# Minibinder design against a Streptomyces aldo/keto reductase

The target was an aldo/keto reductase from Streptomyces, possibly a single domain of the protein.

Target sequence: MSNLIRSVLHPYPEDLVLAAKVGPVRHPDGSWGAPAGPRELVAGVHRTLRELGRDHLDLVYLRLHEDDDDTVAERFGALAALREEGLIRHLGLSNTTTGRLARAQRIAPVAAVQNMYGLLHRQNPDVLDACTGQDIAFVPFFSLETLGRPEPSELLARIAARHGATAAQVRLAWTMARSPVVLPIPGTSSVAHVEENTAAADLLLTPEDLAALDALPT

The site considered here spanned the target's N-terminal helix, the strand from Val17 to Lys21, and the stretch of helix, loop and strand from Gln169 to Leu204. The binder was a 68-residue minibinder with four strands and a helix.

Starting design: MRERRAVISRSDGLTITISEVVSSSGRSALALSVNDGDISVAIYNRPNAAERMERLVERFIAAVEAER

Predicted structure:
């Protein structure tokens, strides 16, 4: 995987931000393995750098799978040591809570958080509030299962139609409107060949649209 | 904001998503994600993001096909 990225992007432009996410392994059946310990995390970062052919990563997220408050400090500490060595410029957390964020912050600065969050799944909204108050980048992601849910609200469909947009575009616009710290990520998959979904309209939800969407049950 | 998106998929589950995002202020970003965001790449504030996106899509298609 990292070799494919290297084959296309090397030599890396200076304006490129390169991030990796490390932590529990995902097995081929979709299950999660045990949390990677400090040694495994360090080895993973070195392997990634070797495969990319680069001397540093701009951002590394520690992926958290379950509440494991007992080991978060030692795992994040291992990544923080790599940051002190200059192998990682910035640290982040994935799937965090405010408690885990605070624990990590006692060890080293957190530049970014990547959590599941959106119009239809507003989990851990206090994390978004904390990021907003601290100017920490917030990167929402959505699973394909949540994006493909068969029951879009009639309200969402009406707003989308009024703007000449898709329901997915309205959901993204709503999420972007939550805070200036929200950064989009590419998050949808589709059929085997390249598809372009060119949205020429600059989608700006009205205050009335936002209020109505805010009121949707979650 | 405006978004253009290309998704490149392989039968073994490899997925590459490439996006150009242009804000209402006209600032642009080119973002790439590979399988569940394990590796992600972003290029910000580039005036030629659309041309870069097209070239990257072509190069990634060629790289994926060469691995078959």
């Amino acid at each position: 995987m990292s070799n494919l990225i290297r084959s296309v992007l090397h030599p890396y432009p200076e304006d490129l931000v390169l991030a990796a996410k490390v932590g529990p392994v995902r097995h081929p059946d979709g299950s999660w393995g045990a949390p990677a310990g400090p040694r495994e995390l360090v080895a993973g970062v070195h392997r990634t750098l070797r495969e990319l052919g680069r001397d540093h990563l701009d951002l590394v997220y520690l992926r958290l799978h379950e509440d494991d408050d007992d080991t978060v400090a030692e795992r994040f500490g291992a990544l923080a040591a790599l940051r002190e060595e200059g192998l990682i410029r910035h640290l982040g957390l994935s799937n965090t809570t405010t408690g885990r964020l605070a624990r990590a912050q006692r060890i080293a600065p957190v530049a970014a958080v990547q959590n599941m969050y959106g119009l239809l799944h507003r989990q851990n909204p206090d994390v978004l509030d904390a990021c907003t108050g601290q100017d920490i980048a917030f990167v929402p992601f959505f699973s394909l299962e949540t994006l493909g849910r068969p029951e879009p609200s009639e309200l969402l469909a009406r707003i989308a139609a009024r703007h000449g947009a898709t329901a997915a575009q309205v959901r993204l616009a709503w999420t972007m409107a939550r805070s200036p710290v929200v950064l989009p990520i590419p998050g949808t998959s589709s059929v085997a060949h390249v598809e372009e979904n060119t949205a020429a309209a600059d989608l700006l939800l009205t205050p009335e649209d936002l209020a109505a969407l805010d009121a949707l049950p979650t | 904001m405006r978004e253009r998106r290309a998704v490149i998929s392989r039968s073994d589950g490899l997925t590459i998503t490439i996006s150009e995002v242009v804000s209402s202020s006209g600032r642009s970003a080119l973002a790439l994600s590979v399988n569940d965001g394990d590796i992600s790449v972003a290029i910000y504030n580039r005036p030629n993001a659309a041309e870069r996106m097209e070239r990257l899509v072509e190069r990634f298609i060629a790289a994926v096909e060469a691995e078959r």

All structures and binding effects below, however plausible, were computed rather than measured.

## 1. L14Y and S33H

With L14Y and S33H in place, the binder was predicted to bind about as well as before. The changes put aromatic rings on strands 2 and 3, but neither the start nor the variant had a reliable placement on the target. The start remained the running best.

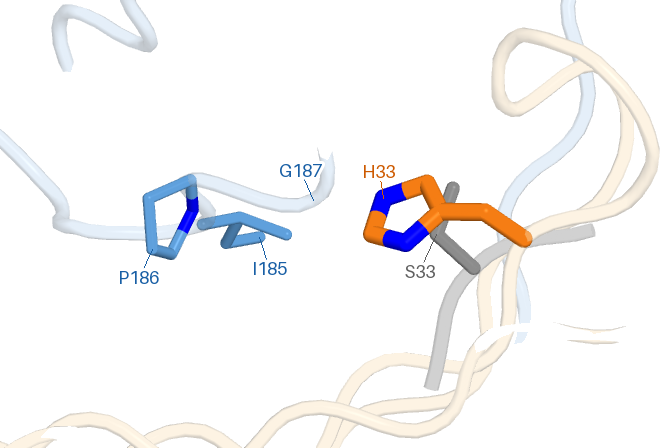
S33H near the target's Ile185, Pro186 and Gly187, with old side chains gray, new ones orange and target residues blue. In every panel, a dashed line is a polar contact in that particular model; the text counts only contacts that most of the models share.

## 2. T17D and A42W

The pair T17D and A42W hardly moved predicted binding. A negative charge on strand 2 and a bulky ring on strand 4 still left the binding mode uncertain, and neither was kept.

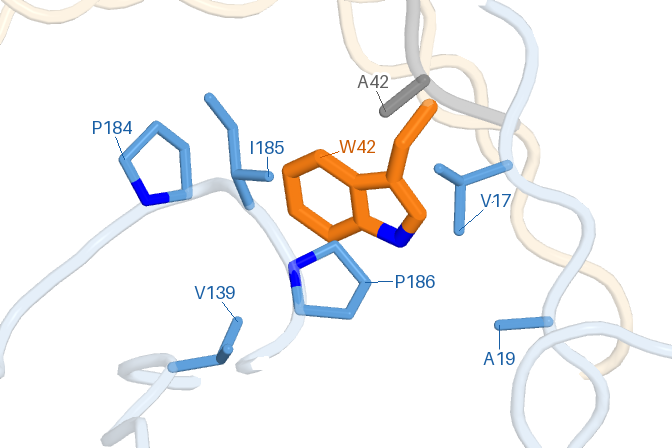
A42W near the target's Val17, Ala19 and Pro184 to Pro186.

## 3. R4N and A63V

Our calculations indicated that R4N with A63V disfavored complex formation. Strand 1 lost a positive charge and the helix gained a branched side chain, but there were no trustworthy contacts to explain the decline. The start was retained.

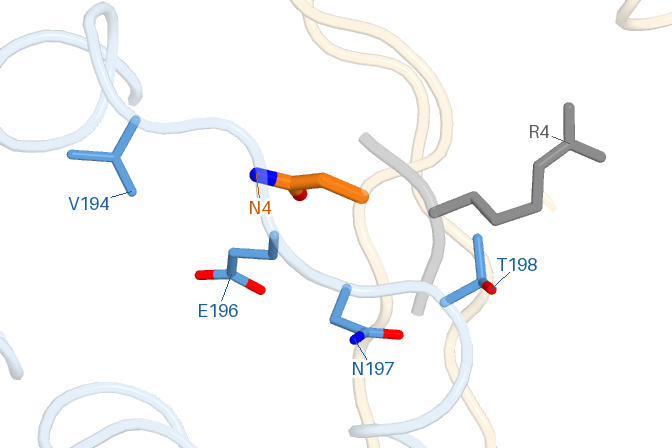
R4N near the target's Val194 and Glu196 to Thr198.

## 4. E3I, V41A and I43W

As far as predicted binding went, E3I, V41A and I43W together were highly beneficial. A well-defined complex appeared for the first time. On strand 1, Ile3 lay against the target's Leu172 and hydrogen-bonded through its backbone to Gln169. On strand 4, Ala41 touched the target's Leu16, while Trp43 covered Asp15 and Leu16.

Nonpolar side chains probably suited these leucine patches, though no single change could be credited. This variant became the running best.

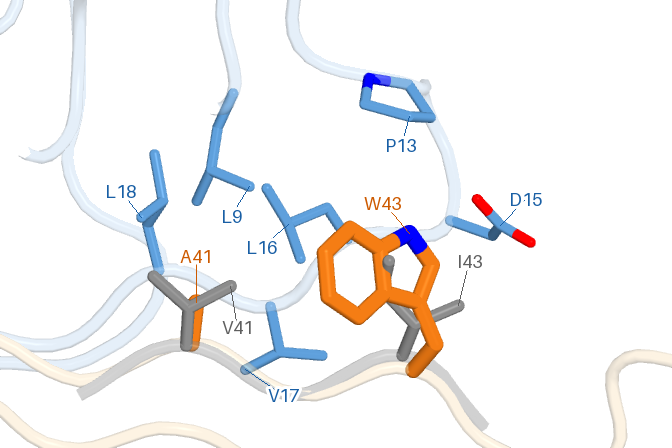
V41A and I43W with the target's Leu9, Pro13 and Asp15 to Leu18.

## 5. T17I and F60Y

Carrying T17I and F60Y, the binder was expected to attach less firmly. Position 17, on strand 2, had no lasting contact either way. In the helix, Phe60 had rested on the target's Ile5, Val8 and Leu9, whereas Tyr60 met Leu4 and Val8.

The binder's Leu32 also left the target's Leu9, although its Arg52 gained a salt bridge to Asp15. A hydroxyl may have fitted this oily surface poorly. Both changes were dropped.

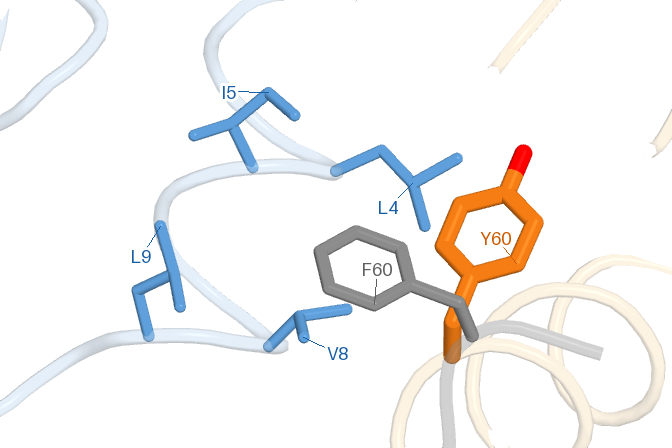
F60Y against the target's Leu4, Ile5, Val8 and Leu9.

## 6. R2L and I3L

With R2L and I3L on strand 1, the modelled binder bound less well. Arg2 had only grazed the target's Asn197, Ala200 and Ala201. Leu2 took over the Leu172 contact from position 3, while Leu3 moved to Ala201 and lacked the hydrogen bond to Gln169.

The binder's Asp36 also lost its salt bridge to the target's Arg26, and its Leu32 and Ala41 lost their packing. Nonpolar character alone was apparently not enough for this strand, and the running best stood.

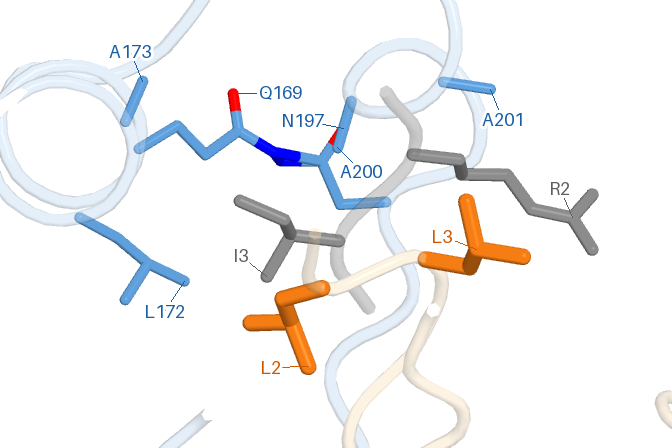
R2L and I3L near the target's Gln169, Leu172, Asn197 and Ala201.

## 7. N35I and W43T

The combination of N35I and W43T severely impaired predicted binding. Asn35, on strand 3, had touched the target's Met1, and Trp43 had covered Asp15 and Leu16. Afterwards the binder could not be placed reliably. Threonine was probably too small to replace the ring, though N35I may have contributed. Neither was kept.

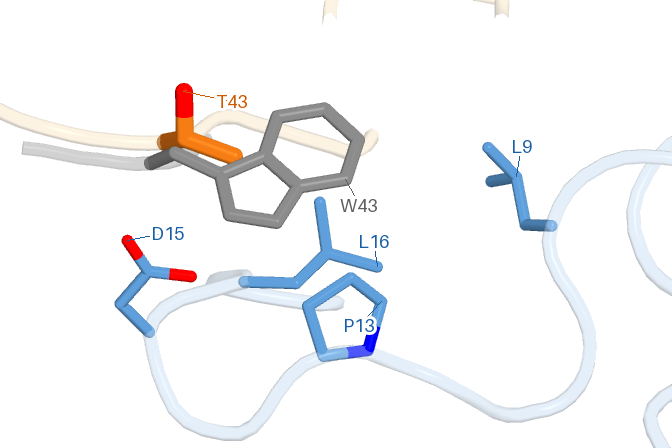
W43T near the target's Leu9, Pro13, Asp15 and Leu16.

## 8. D36Q and R59K

Our calculations indicated that D36Q with R59K favored complex formation. Asp36, on strand 3, had formed a backbone hydrogen bond to the target's Lys21 and a salt bridge to Arg26. Gln36 instead hydrogen-bonded to the backbone of Ser2 and Leu4 and leaned on Ile5. Its longer, neutral side chain plausibly suited the exposed backbone at the start of that helix.

In the binder's helix, Lys59 traded arginine's hydrogen bond to the target's Val8 for simple packing. The binder's Ile3, Val7 and Ala31 gained contacts with Thr198, His193 and Pro184, respectively, while its Leu32 and Val34 lost theirs. Both changes entered the running best.

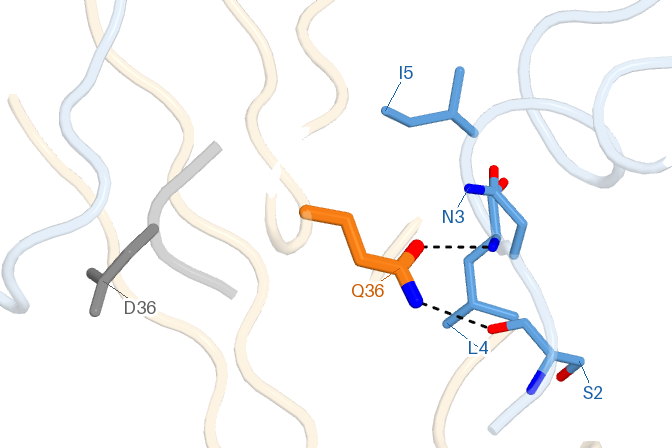
D36Q beside the target's Ser2 to Ile5, with the old binder laid onto the new pose.

## 9. A6K and S33I

For predicted binding, A6K with S33I was strongly detrimental. On strand 1, Ala6 had brushed the target's Glu195, whereas Lys6 lay against Val194. Ile33 did not keep serine's contact with the target's Pro186.

The binder shifted, its Met1 leaving the target's Leu172 and Ala173 for Pro184. The larger side chains may have disturbed the fit of the strands, and both were discarded.

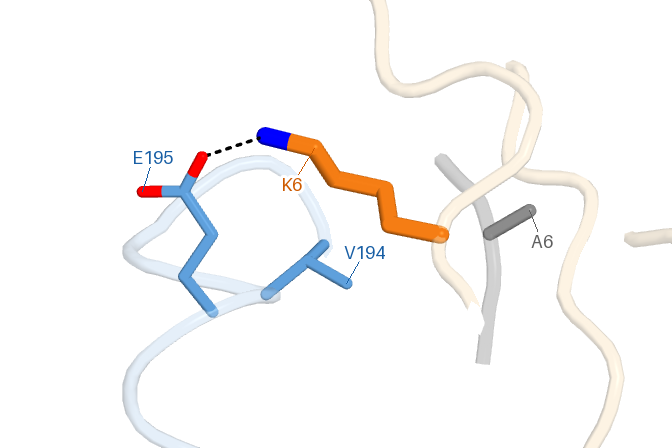
A6K near the target's Val194 and Glu195, with the old binder laid onto the new pose.

## 10. R2L, Y44V and A63M

Carrying R2L, Y44V and A63M, the binder was predicted to attach far less firmly. Position 2 moved from the target's Thr198 to Asp202, an unpromising partner for leucine. On strand 4, Val44 lost tyrosine's contact with the target's Val17, and in the helix position 63 moved from the target's Leu4 to Val8.

The binder shifted and its Ile3 lost the hydrogen bond to Thr198. Any of the changes could have been responsible, and none was kept.

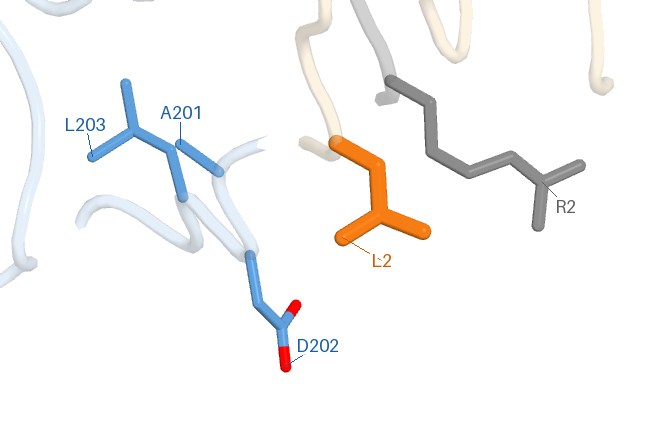
R2L near the target's Ala201 to Leu203, with the old binder laid onto the new pose.

## 11. Q36D and A42L

With Q36D and A42L in place, computed binding weakened. Asp36 returned to the target's Lys21, giving up glutamine's hold on Ser2, Leu4 and Ile5. Leu42 kept alanine's backbone pairing with the target's Val17 but added no packing.

The binder shifted, and its Met1, Arg2 and Val7 lost contacts. This supported a role for glutamine without isolating it. The running best was unchanged.

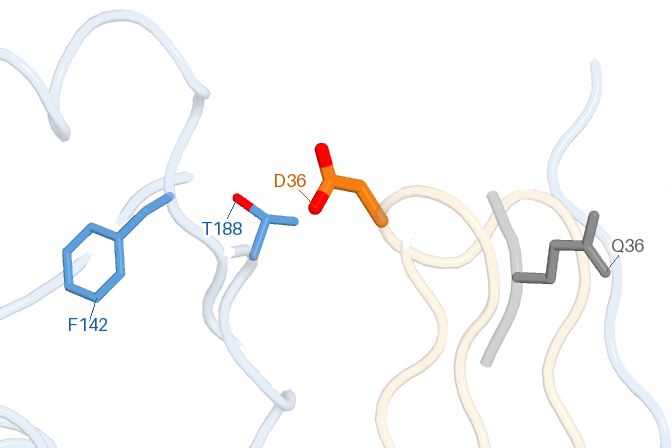
Q36D with the target's Phe142 and Thr188, with the old binder laid onto the new pose.

## 12. I3T, W43P and F60L

The set I3T, W43P and F60L sharply reduced predicted binding, and no dependable complex remained. Ile3 had contacted the target's Gln169, Leu172 and Thr198. Trp43 had covered Leu9, Asp15 and Leu16, also hydrogen-bonding to Asp15, and Phe60 had spanned the target's N-terminal helix.

Each replacement offered less nonpolar surface, and proline, lacking a backbone NH, may also have disrupted strand 4. All were rejected.

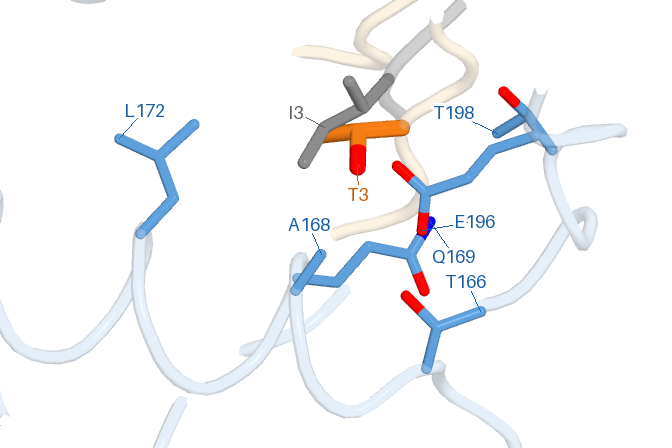
I3T near the target's Gln169, Leu172 and Thr198, with the variant laid onto the earlier design's pose.

## 13. N35E and A42I

Our calculations indicated that N35E with A42I promoted complex formation. Asn35 had only skimmed the target's Pro186 and Gly187, and Glu35 had no persistent partner. Ile42 kept the backbone pairing with the target's Val17 and added side-chain contact with it, which leucine had not done. Isoleucine's branching near the backbone suits strands and may have helped.

Strand 1 also rearranged. Ile3 exchanged its hydrogen bond to the target's Thr198 for bonds to Gln169 and Ala201, and Arg4 reached Ala200. This variant became the running best.

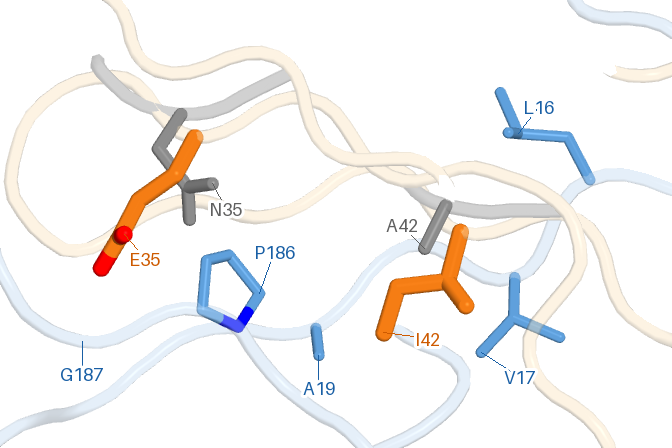
N35E and A42I with the target's Leu16, Val17, Ala19, Pro186 and Gly187.

## 14. A31I and Y44F

In terms of predicted binding, A31I with Y44F was very detrimental. On strand 3, Ile31 reached the target's Pro184, where alanine had by then no regular contact. Phe44 kept tyrosine's contact with the target's Val17 but lost Leu183.

The binder's Leu14 and Ile16 left the target's Met1 and Leu4, and its Arg27 lost a salt bridge to Asp135. Crowding at position 31 or the missing hydroxyl could have been the cause. Neither change was kept.

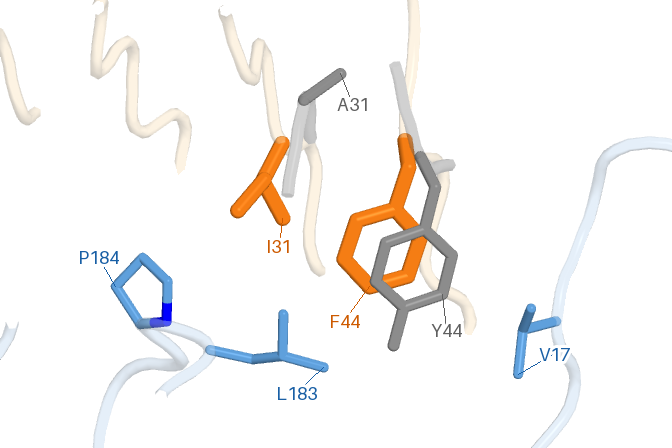
A31I and Y44F with the target's Val17, Leu183 and Pro184.

## 15. S19T, S23P and S33E

Carrying S19T, S23P and S33E, the binder was expected to attach much less firmly. Thr19, on strand 2, gained contact with the target's Pro184, while loop position 23 stayed out of the interface. Glu33 lay against the target's Ile185, whereas serine had just brushed Pro186.

The binder's Leu14, Ile16 and Arg27 lost the same contacts as in the previous trial. Extra bulk beside this target loop may again have been unwelcome, and the changes were dropped.

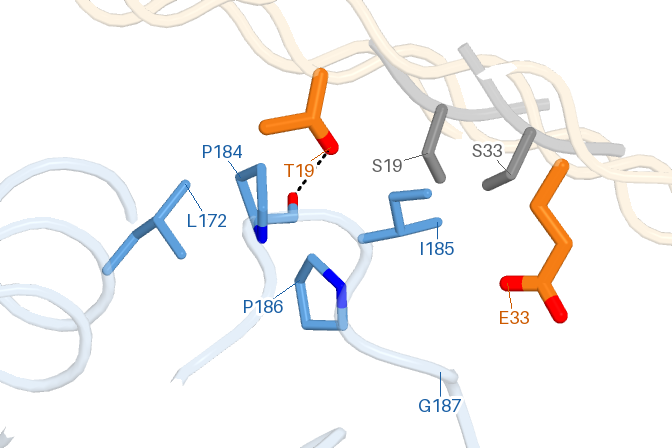
S19T and S33E near the target's Leu172 and Pro184 to Gly187.

## What the predictions favored

The best design overall came from trial 13 and carried E3I, N35E, D36Q, V41A, A42I, I43W and R59K. It had a confidently modelled interface and was predicted to bind far better than the start.

Final design: MRIRRAVISRSDGLTITISEVVSSSGRSALALSVEQGDISAIWYNRPNAAERMERLVEKFIAAVEAER

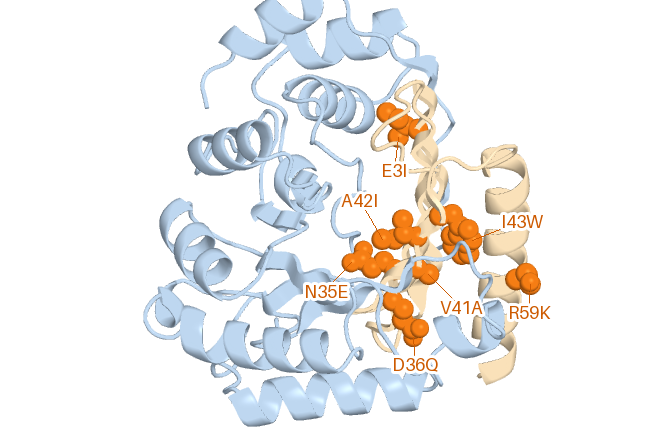
The final complex, with the target pale blue, the binder pale orange and side chains that differ from the start as orange spheres.

The predictions favored backbone pairing along two binder strands. Strand 1 ran beside the target's Glu196 to Leu203, with Ile3 against Leu172. Strand 4 and the adjoining loop paired with the target's Val17, Ala19 and Lys21, with Ile42 and Tyr44 against Val17.

The target's nonpolar Leu4, Ile5, Val8, Leu9 and Leu16 suited large aromatics at binder positions 43 and 60, with a neutral glutamine at 36 bonding to the helix backbone. Around this core, the binder's Arg2, Arg27, Asp38 and Arg46 formed salt bridges with the target's Asp202, Asp135, Arg63 and Asp15, respectively.

Because changes came in groups, individual effects remained inferences. Once a complex had formed, the predictions went against variants that shrank Trp43, replaced Arg2, Ile3, Tyr44 or Phe60, or added bulk at binder positions 19, 31 and 33 beside the target's Pro184 to Pro186.